Mutations in a minibinder against a putative thioesterase

The target is a putative thioesterase domain-containing protein from Pseudomonadota.

Target sequence: MGELMRVFNDADVLRVEHRLLSTIPLVAHMSLHGISLQEEGLSLSAPLAPNVNDKGTGFGGALSAIATLSGWSLTSIYAESIKANGFDVVVHTSELTYLAPVKADFCALCFYPEEALLEVFLHKLAERGKASLPLRAEIRSNGEVAVMLSGRFVAFARAEQV

Starting minibinder: GLEEAIEEVAKEVPPELRDEFKRLARENGAAPDVEVEAANGRRVRYFVDRYEDPEERIRRAVMFIKVVVEEKAAAR

Co-folded model of the target and the binder:
Amino acid sequence: MGELMRVFNDADVLRVEHRLLSTIPLVAHMSLHGISLQEEGLSLSAPLAPNVNDKGTGFGGALSAIATLSGWSLTSIYAESIKANGFDVVVHTSELTYLAPVKADFCALCFYPEEALLEVFLHKLAERGKASLPLRAEIRSNGEVAVMLSGRFVAFARAEQV
Amino acid sequence: GLEEAIEEVAKEVPPELRDEFKRLARENGAAPDVEVEAANGRRVRYFVDRYEDPEERIRRAVMFIKVVVEEKAAAR
Repeated sequence: MGELMRVFNDADVLRVEHRLLSTIPLVAHMSLHGISLQEEGLSLSAPLAPNVNDKGTGFGGALSAIATLSGWSLTSIYAESIKANGFDVVVHTSELTYLAPVKADFCALCFYPEEALLEVFLHKLAERGKASLPLRAEIRSNGEVAVMLSGRFVAFARAEQV
Repeated sequence: GLEEAIEEVAKEVPPELRDEFKRLARENGAAPDVEVEAANGRRVRYFVDRYEDPEERIRRAVMFIKVVVEEKAAAR
């Protein structure tokens, strides 16, 4: 993993963290923790209790949303490095594989992208105002991988740039 | 500590926002989690207990409060 993938401006991270926690109402209902930047990627932690299904294990909808938010968060931080508050980010496609029930508190870990893919993303975003980034994420609980996500995230310039 | 972090971060806060920033940071910057009102009226809970260093927890809380104040000003 290259230095570019792990060196983040604190202000960029905090702006995205504020956006995550304040502008997506569902996040409050999940009791989602703030952004944690780890060796291998961006992590979002959540308690099990508010995120359970009718069986008392992790609700697949919540797990998919939190895994998606980890990719959204990482893509948003990269976009902030080009221009603060300059871009919106959406998930374009995602595929989830549910491997095991989640029976304890858990985290989503979105892995840093390959350096070549990140370089293309940042260049296109800066030059064209729109770019996509393929990312992988996992839901982990008690050291086990319970859900895998593969997704494509799109950043694009905001229409209100005046 | 808290006052040192507030003074350091305040240098990056626009002069017209510094009083509001310092008040909010003094009220919330040493709490186990930070609870503040965002620009859209929603209560935001920011957890700093994931940082092991107590001074880092304070710095992160104060920096988050700066972002809250700046975003609220931008929304006015």

All structures and outcomes here are computed predictions, and none has been confirmed by experiment.

Trial 1 makes Tyr46→Arg/Phe47→Ile/Asp49→Asn in the starting design, which serves as the reference. Binder Tyr46, on strand 2, lies against target Glu17 and hydrogen-bonds to it. In the binder loop that follows, Phe47 rests on target His33 and Asp49 has no lasting contact. The variant is predicted to bind worse. It cannot be placed reliably on the target, so no contacts explain the loss.

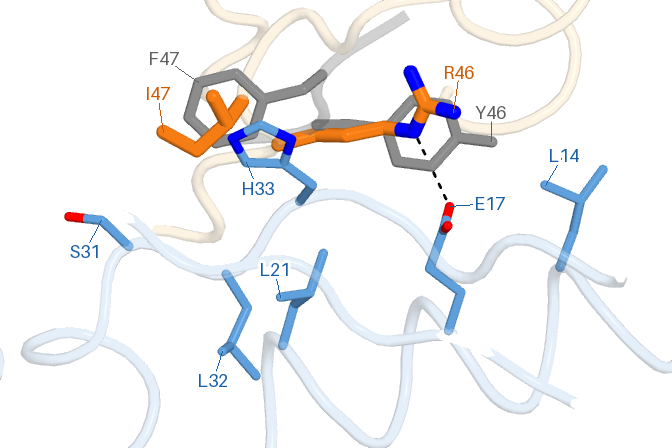
Tyr46→Arg/Phe47→Ile near target Glu17, Leu21 and His33, with old side chains gray, new ones orange and target residues blue. Only one of the repeated predictions is pictured each time, with dashes for its possible hydrogen bonds; the text counts only contacts that most of the models share.

Trial 2 is Asn40→Ser/Arg60→His/Met63→Val. Binder Asn40 hydrogen-bonds to the backbone of target Ser22. On the binder's helix 3, Arg60 forms a salt bridge with target Asp10, and Met63 touches target Asp10 and Leu14. Computed binding goes down. The variant's position is uncertain, but the shorter side chains may fall short of these partners.

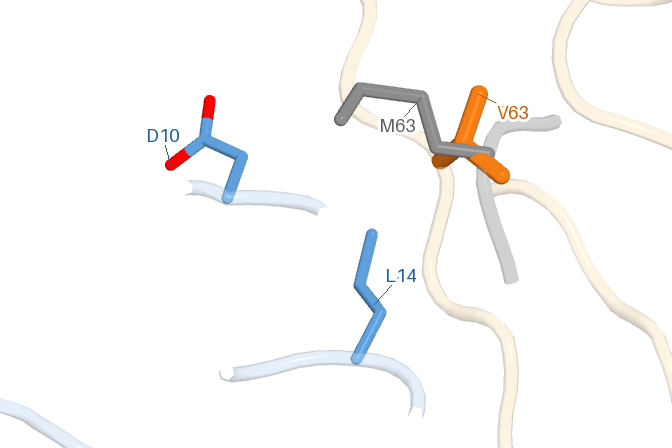
Met63→Val beside target Asp10 and Leu14, overlaid on the reference pose.

Trial 3 combines Tyr46→Arg/Phe47→Ile/Val48→Pro. The aromatic residues touch target Glu17 and His33, respectively, while the loop valine has no regular partner. This set is expected to enhance affinity greatly, and it becomes the reference.

Binder Arg46 forms a salt bridge with target Glu17 and lies along target Leu21, a site suited to a charged tip on a nonpolar stem. Binder Ile47 contacts target Ser31 and His33, and its backbone hydrogen-bonds to that of target Gly34. The backbone of binder Pro48 hydrogen-bonds to target His33. Binder Asp49 gains a hydrogen bond to target Ser36, while binder Arg50 gives up target Glu17, Gly34 and Ile35. Trial 1 shares the arginine and isoleucine, so proline may hold the loop in a shape that lets them work, though the variants also differ at position 49.

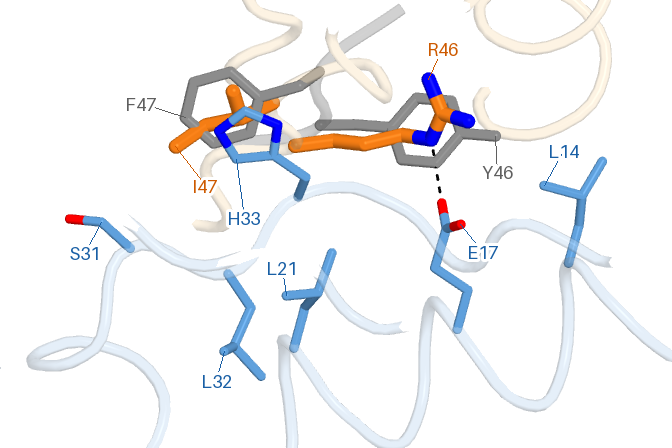
Tyr46→Arg/Phe47→Ile with target Glu17, Leu21, Ser31 and His33.

Trial 4 introduces Arg46→Tyr/Met63→Gln/Val68→Leu. The arginine spans target Glu17 and Leu21, the methionine meets target Asp10 and Leu14, and the valine grazes target His18. Predicted binding is much weaker, with no dependable model of the complex. Losing the salt bridge and putting an amide beside target Leu14 are both plausible causes.

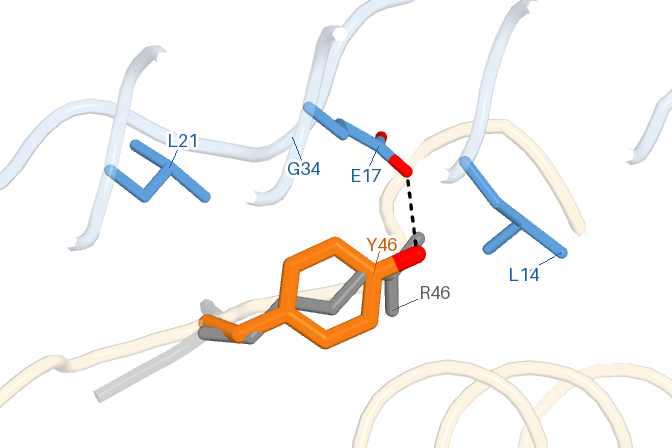
Arg46→Tyr beside target Leu14, Glu17 and Leu21.

Trial 5 changes loop residues with Gly29→Ala/Asp49→Asn/Tyr51→Gly. Only the aspartate has a steady partner, touching and hydrogen-bonding to target Ser36. The variant is predicted to bind better and is carried forward as the reference. Binder Asn49 now hydrogen-bonds to the backbone of target Gly34, while binder Ala29 and Gly51 make no consistent contact. An amide can donate as well as accept hydrogen bonds, which may suit exposed backbone, but the other mutations could contribute through loop shape.

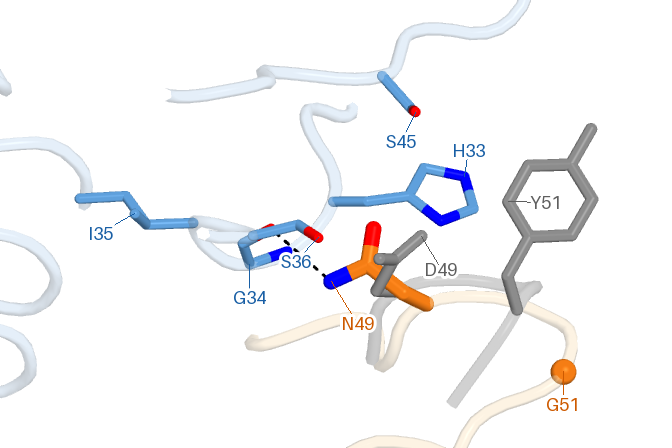
Asp49→Asn/Tyr51→Gly near target His33, Gly34 and Ser36.

Trial 6 is Val44→Met/Ile47→Val/Phe64→Ala. The strand valine sits on target Leu21 and Ser22, the isoleucine meets target Ser31, His33 and Gly34, and the helix 3 phenylalanine covers target Leu14, His18 and Leu21. Computed binding goes down sharply, and no clear pose emerges. Removing the ring probably leaves a hydrophobic gap against the target helix, although that change is not tested alone.

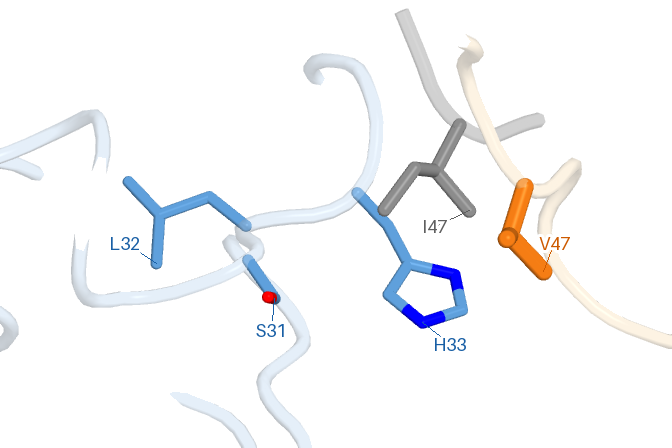
Ile47→Val near target Ser31, Leu32 and His33, overlaid on the reference pose.

Trial 7 makes Asn40→His/Arg42→Asn/Met63→Trp. The asparagine and arginine both hydrogen-bond to the backbone of target Ser22, the arginine also leans on target Pro25, and the methionine touches target Asp10 and Leu14. The mutations are expected to reduce affinity substantially. Binder His40 and Asn42 hold no steady contact, and binder Trp63 rests on target Ala11 and Leu14. Binder Val44 and Arg46 also lose target Leu21, and binder Ile47 loses target Ser31. These scattered losses suggest that the strand shifts, either because its anchor is gone or because the bulky indole tilts the binder.

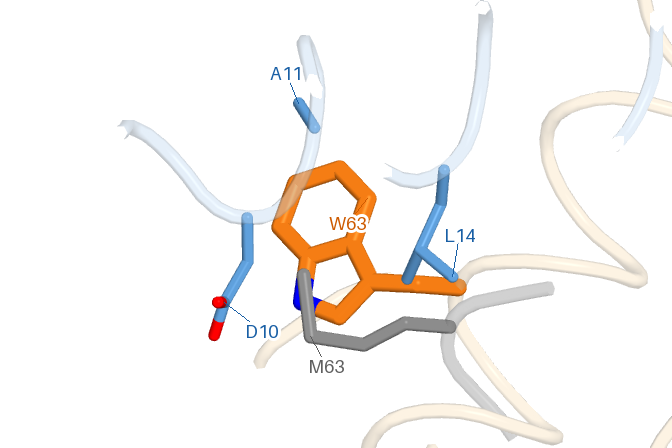
Met63→Trp with target Asp10, Ala11 and Leu14.

In trial 8, Arg45→Lys/Arg46→Asn/Phe64→Val replaces, in order, a marginal contact with target Leu21, the partner of target Glu17, and the ring over target Leu14, His18 and Leu21. The design is predicted to bind far worse, and its placement is unresolved. Asparagine lacks arginine's charge and reach, and valine covers less than phenylalanine, so both strand and helix may lose their grip.

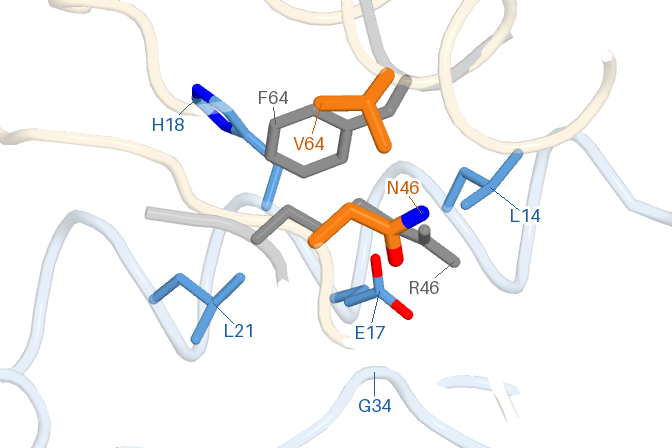
Arg46→Asn/Phe64→Val near target Leu14, Glu17, His18 and Leu21, overlaid on the reference pose.

Trial 9 applies Ile47→Thr/Pro48→Met/Asn49→Leu to the binder loop that hydrogen-bonds to target His33 and Gly34 and touches target Ser31. Predicted binding is far weaker. New contacts cannot be assigned, but methionine would free the backbone, leucine's side chain cannot hydrogen-bond, and threonine offers less nonpolar surface.

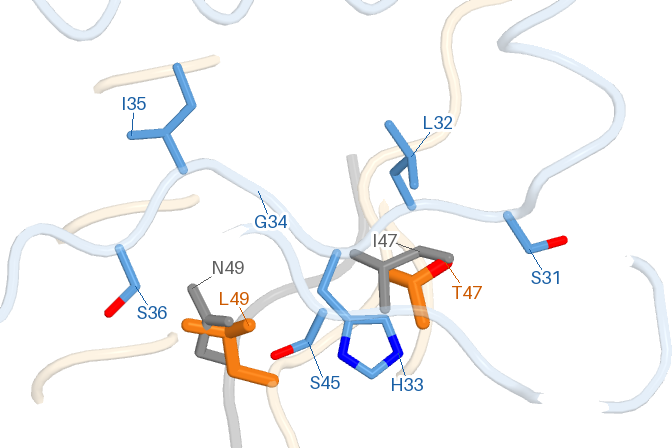
Ile47→Thr/Asn49→Leu beside target Ser31, His33, Gly34 and Ser36.

Trial 10 is Asn49→His/Arg60→Lys/Met63→Leu. The asparagine bonds to the backbone of target Gly34, the arginine pairs with target Asp10, and the methionine touches target Asp10 and Leu14. Computed binding goes up, making this the reference.

Binder His49 rests against target Ser36, and binder Leu63 sits on target Leu14, which the new lysine only brushes. Binder Arg50 picks up target His33, while binder Pro48 loses its hydrogen bond there and binder Phe64 loses target Leu14. Leucine against leucine may be a snugger fit, but with these losses the contacts do not readily explain the gain.

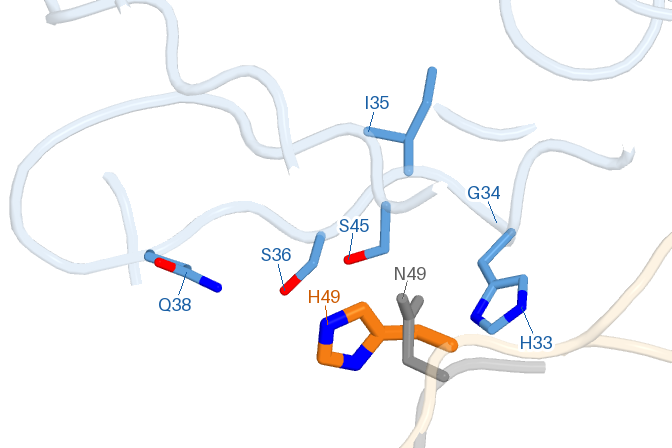
Asn49→His near target Gly34, Ser36 and Gln38.

Trial 11 introduces Arg46→Tyr/Lys60→Arg/Val62→Ile. The arginine engages target Glu17 and Leu21, the lysine skims target Leu14, and the valine has no stable target contact. The variant is predicted to bind much worse and has no reliable pose. As in trial 4, tyrosine cannot keep the salt bridge, a likely cost, though the larger isoleucine could also disturb helix 3.

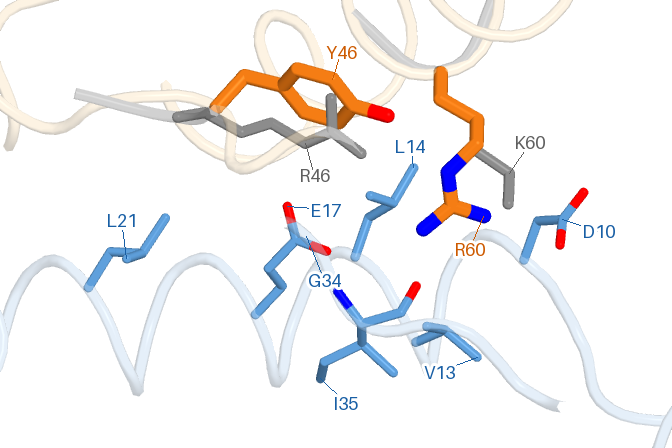
Arg46→Tyr/Lys60→Arg near target Asp10, Leu14 and Glu17, overlaid on the reference pose.

Trial 12 makes Asn40→Tyr/Arg42→His/Ile47→His. The asparagine and arginine meet target Ser22, the arginine also touches target Pro25, and the isoleucine lies against target Ser31 and His33. Computed binding goes down steeply, leaving the arrangement uncertain. Rigid rings may fit poorly at either end of the binder strand.

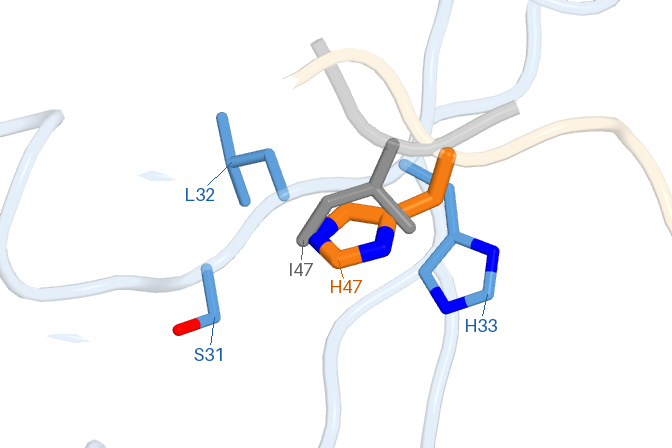
Ile47→His with target Ser31, Leu32 and His33.

Trial 13 alters strand 2 with Arg42→Asn/Val44→Phe/Arg46→Asp. Together the old residues run along target Pro25, Ser22, Leu21 and Glu17. This is expected to reduce affinity greatly. No trustworthy pose results, but aspartate could repel target Glu17, and phenylalanine may crowd the space that valine fills.

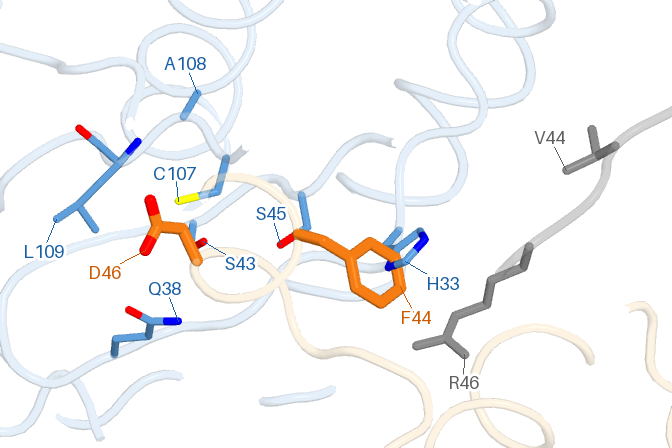
Val44→Phe/Arg46→Asp overlaid on the reference pose, with target His33, Gln38, Ser43 and Ser45 among the residues drawn.

Trial 14 is Arg42→Val/Ile47→Val/Glu71→Arg. The arginine touches target Ser22 and Pro25, and the isoleucine target Ser31 and His33. The glutamate, on helix 3, lies against target His18 and hydrogen-bonds to target Asn85. Predicted binding is much weaker, and the interface is undefined. The valines may be too short, and reversing the glutamate's charge may disrupt its polar contacts.

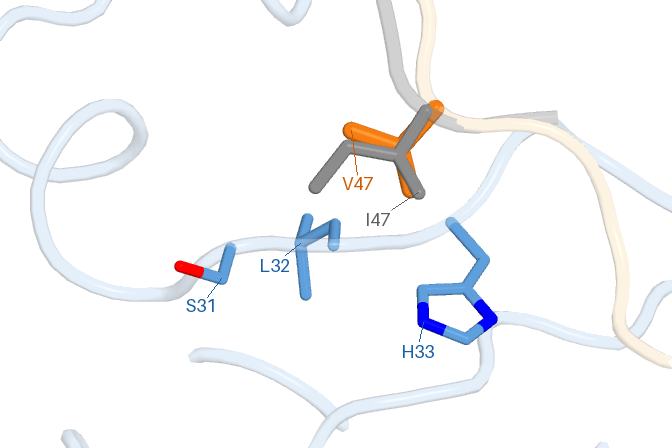
Ile47→Val beside target Ser31 and His33, overlaid on the reference pose.

Trial 15 combines Arg46→Leu/Lys60→Arg/Leu63→Lys. The arginine contacts target Glu17 and Leu21, while the leucine and, faintly, the lysine touch target Leu14. The result is predicted to bind far worse, with no settled placement. The chemistry appears mismatched, since a nonpolar residue would face the target's glutamate and a charged one its Leu14.

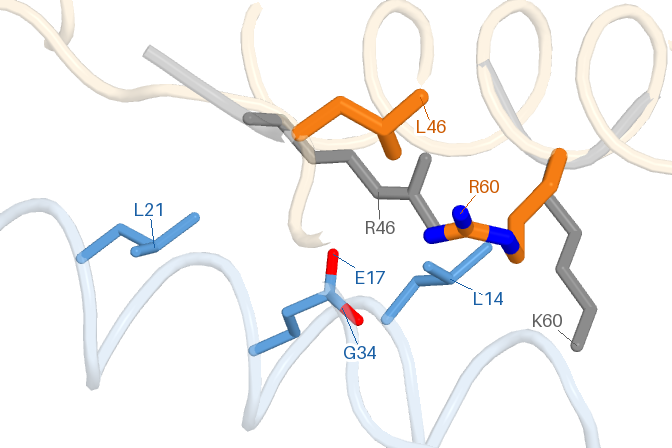
Arg46→Leu/Lys60→Arg near target Leu14, Glu17 and Leu21, overlaid on the reference pose.

Trial 16 introduces Val44→Phe/Arg45→Leu/Ile47→Asn. The valine sits on target Leu21 and Ser22, the arginine just reaches that leucine, and the isoleucine meets target Ser31 and His33. Computed binding goes down by a wide margin. Without a clear pose, crowding by phenylalanine and loss of isoleucine's nonpolar surface remain only possible reasons.

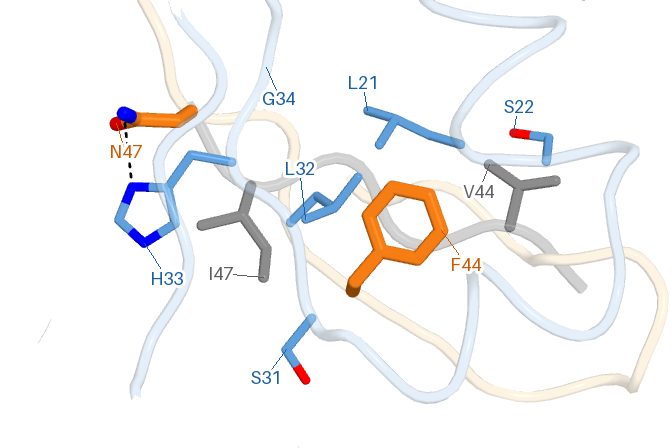
Val44→Phe/Ile47→Asn with target Leu21, Ser22, Ser31 and His33.

Trial 17 makes Arg45→Ile/Arg50→Tyr/Glu71→Gln. Binder Arg45 grazes target Leu21, binder Arg50 rests on target His33, and the glutamate engages target His18 and Asn85. The set is expected to reduce affinity markedly, and the complex is poorly defined. Glutamine can still hydrogen-bond, so the glutamate's charge may matter, but either arginine replacement could equally be responsible.

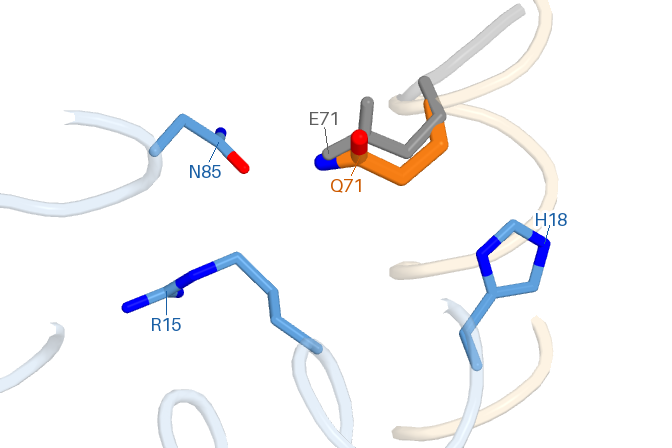
Glu71→Gln beside target Arg15, His18 and Asn85.

Trial 18 is Asn40→Thr/Ile47→Glu/Arg59→Tyr. The asparagine bonds to the backbone of target Ser22, the isoleucine touches target Ser31 and His33, and the arginine forms a salt bridge with target Asp10. Predicted binding is far weaker, with no pose to trust. Losing the remaining charge partner of target Asp10 may be costly, as may putting a carboxylate where isoleucine packs.

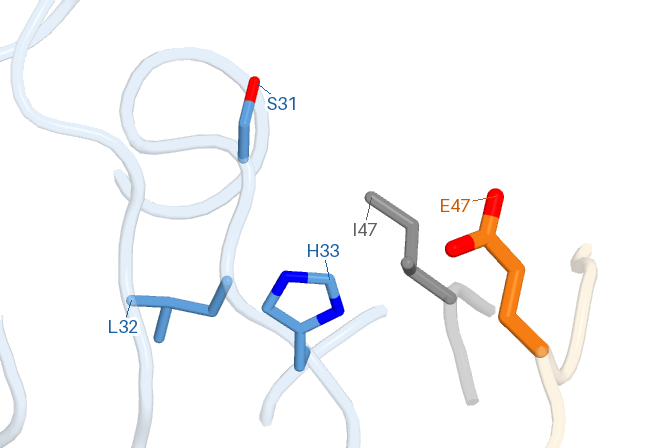
Ile47→Glu near target Ser31, Leu32 and His33.

Trial 19 changes helix 3 with Val67→Gln/Val68→Tyr/Glu71→Trp. Binder Val67 nestles among target Leu14, Arg15 and His18, binder Val68 brushes that histidine, and the glutamate contacts target His18 and Asn85. The variant is predicted to bind much worse and cannot be positioned with confidence. The larger side chains may prop the two helices apart.

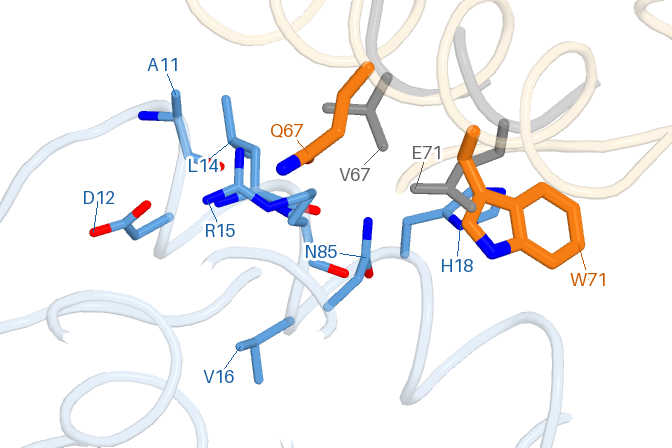
Val67→Gln/Glu71→Trp near target Leu14, Arg15, His18 and Asn85, overlaid on the reference pose.

The best design is the reference from trial 10, which is predicted to bind far better than the start. It carries Gly29→Ala/Tyr46→Arg/Phe47→Ile/Val48→Pro/Asp49→His/Tyr51→Gly/Arg60→Lys/Met63→Leu.

Final sequence: GLEEAIEEVAKEVPPELRDEFKRLARENAAAPDVEVEAANGRRVRRIPHRGEDPEERIRKAVLFIKVVVEEKAAAR

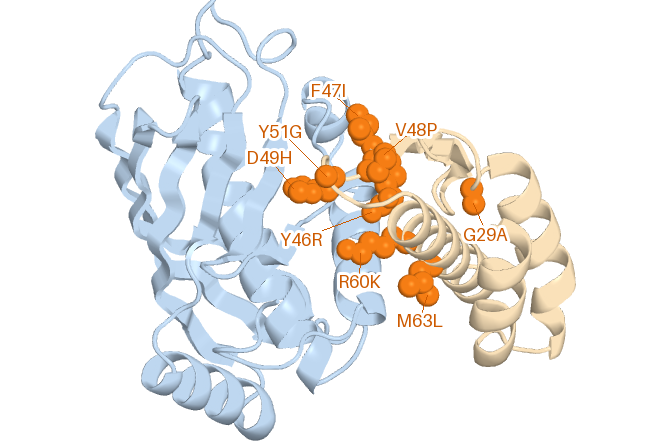
The final complex, with the target pale blue, the binder pale orange and side chains that differ from the start as orange spheres.

The predictions favor a binder that lays a strand and a helix along the target from Asp10 to Pro25, with the connecting loop against target Ser31 to Ser36. Because the mutations come in groups, each positional preference is an inference. Along the binder strand, the favored residues are a long, positive Arg46 for target Glu17 and Leu21, a compact Val44, and Asn40 and Arg42 near target Ser22. In the binder loop, they are a nonpolar Ile47 whose backbone pairs with target Gly34, a rigid Pro48, and histidine or asparagine at 49.

On the binder helix, the predictions favor hydrophobic Leu63, Phe64 and Val67 over target Leu14, His18 and Leu21, flanked by binder Arg59 for target Asp10 and binder Glu71 for target His18 and Asn85. A salt bridge from binder position 60 appears dispensable. They disfavor combinations that remove the positive charge at binder position 46, shrink 64, shorten 47 or make it polar, put a polar or very large residue at 63, or add bulk at 44, 67 and 68.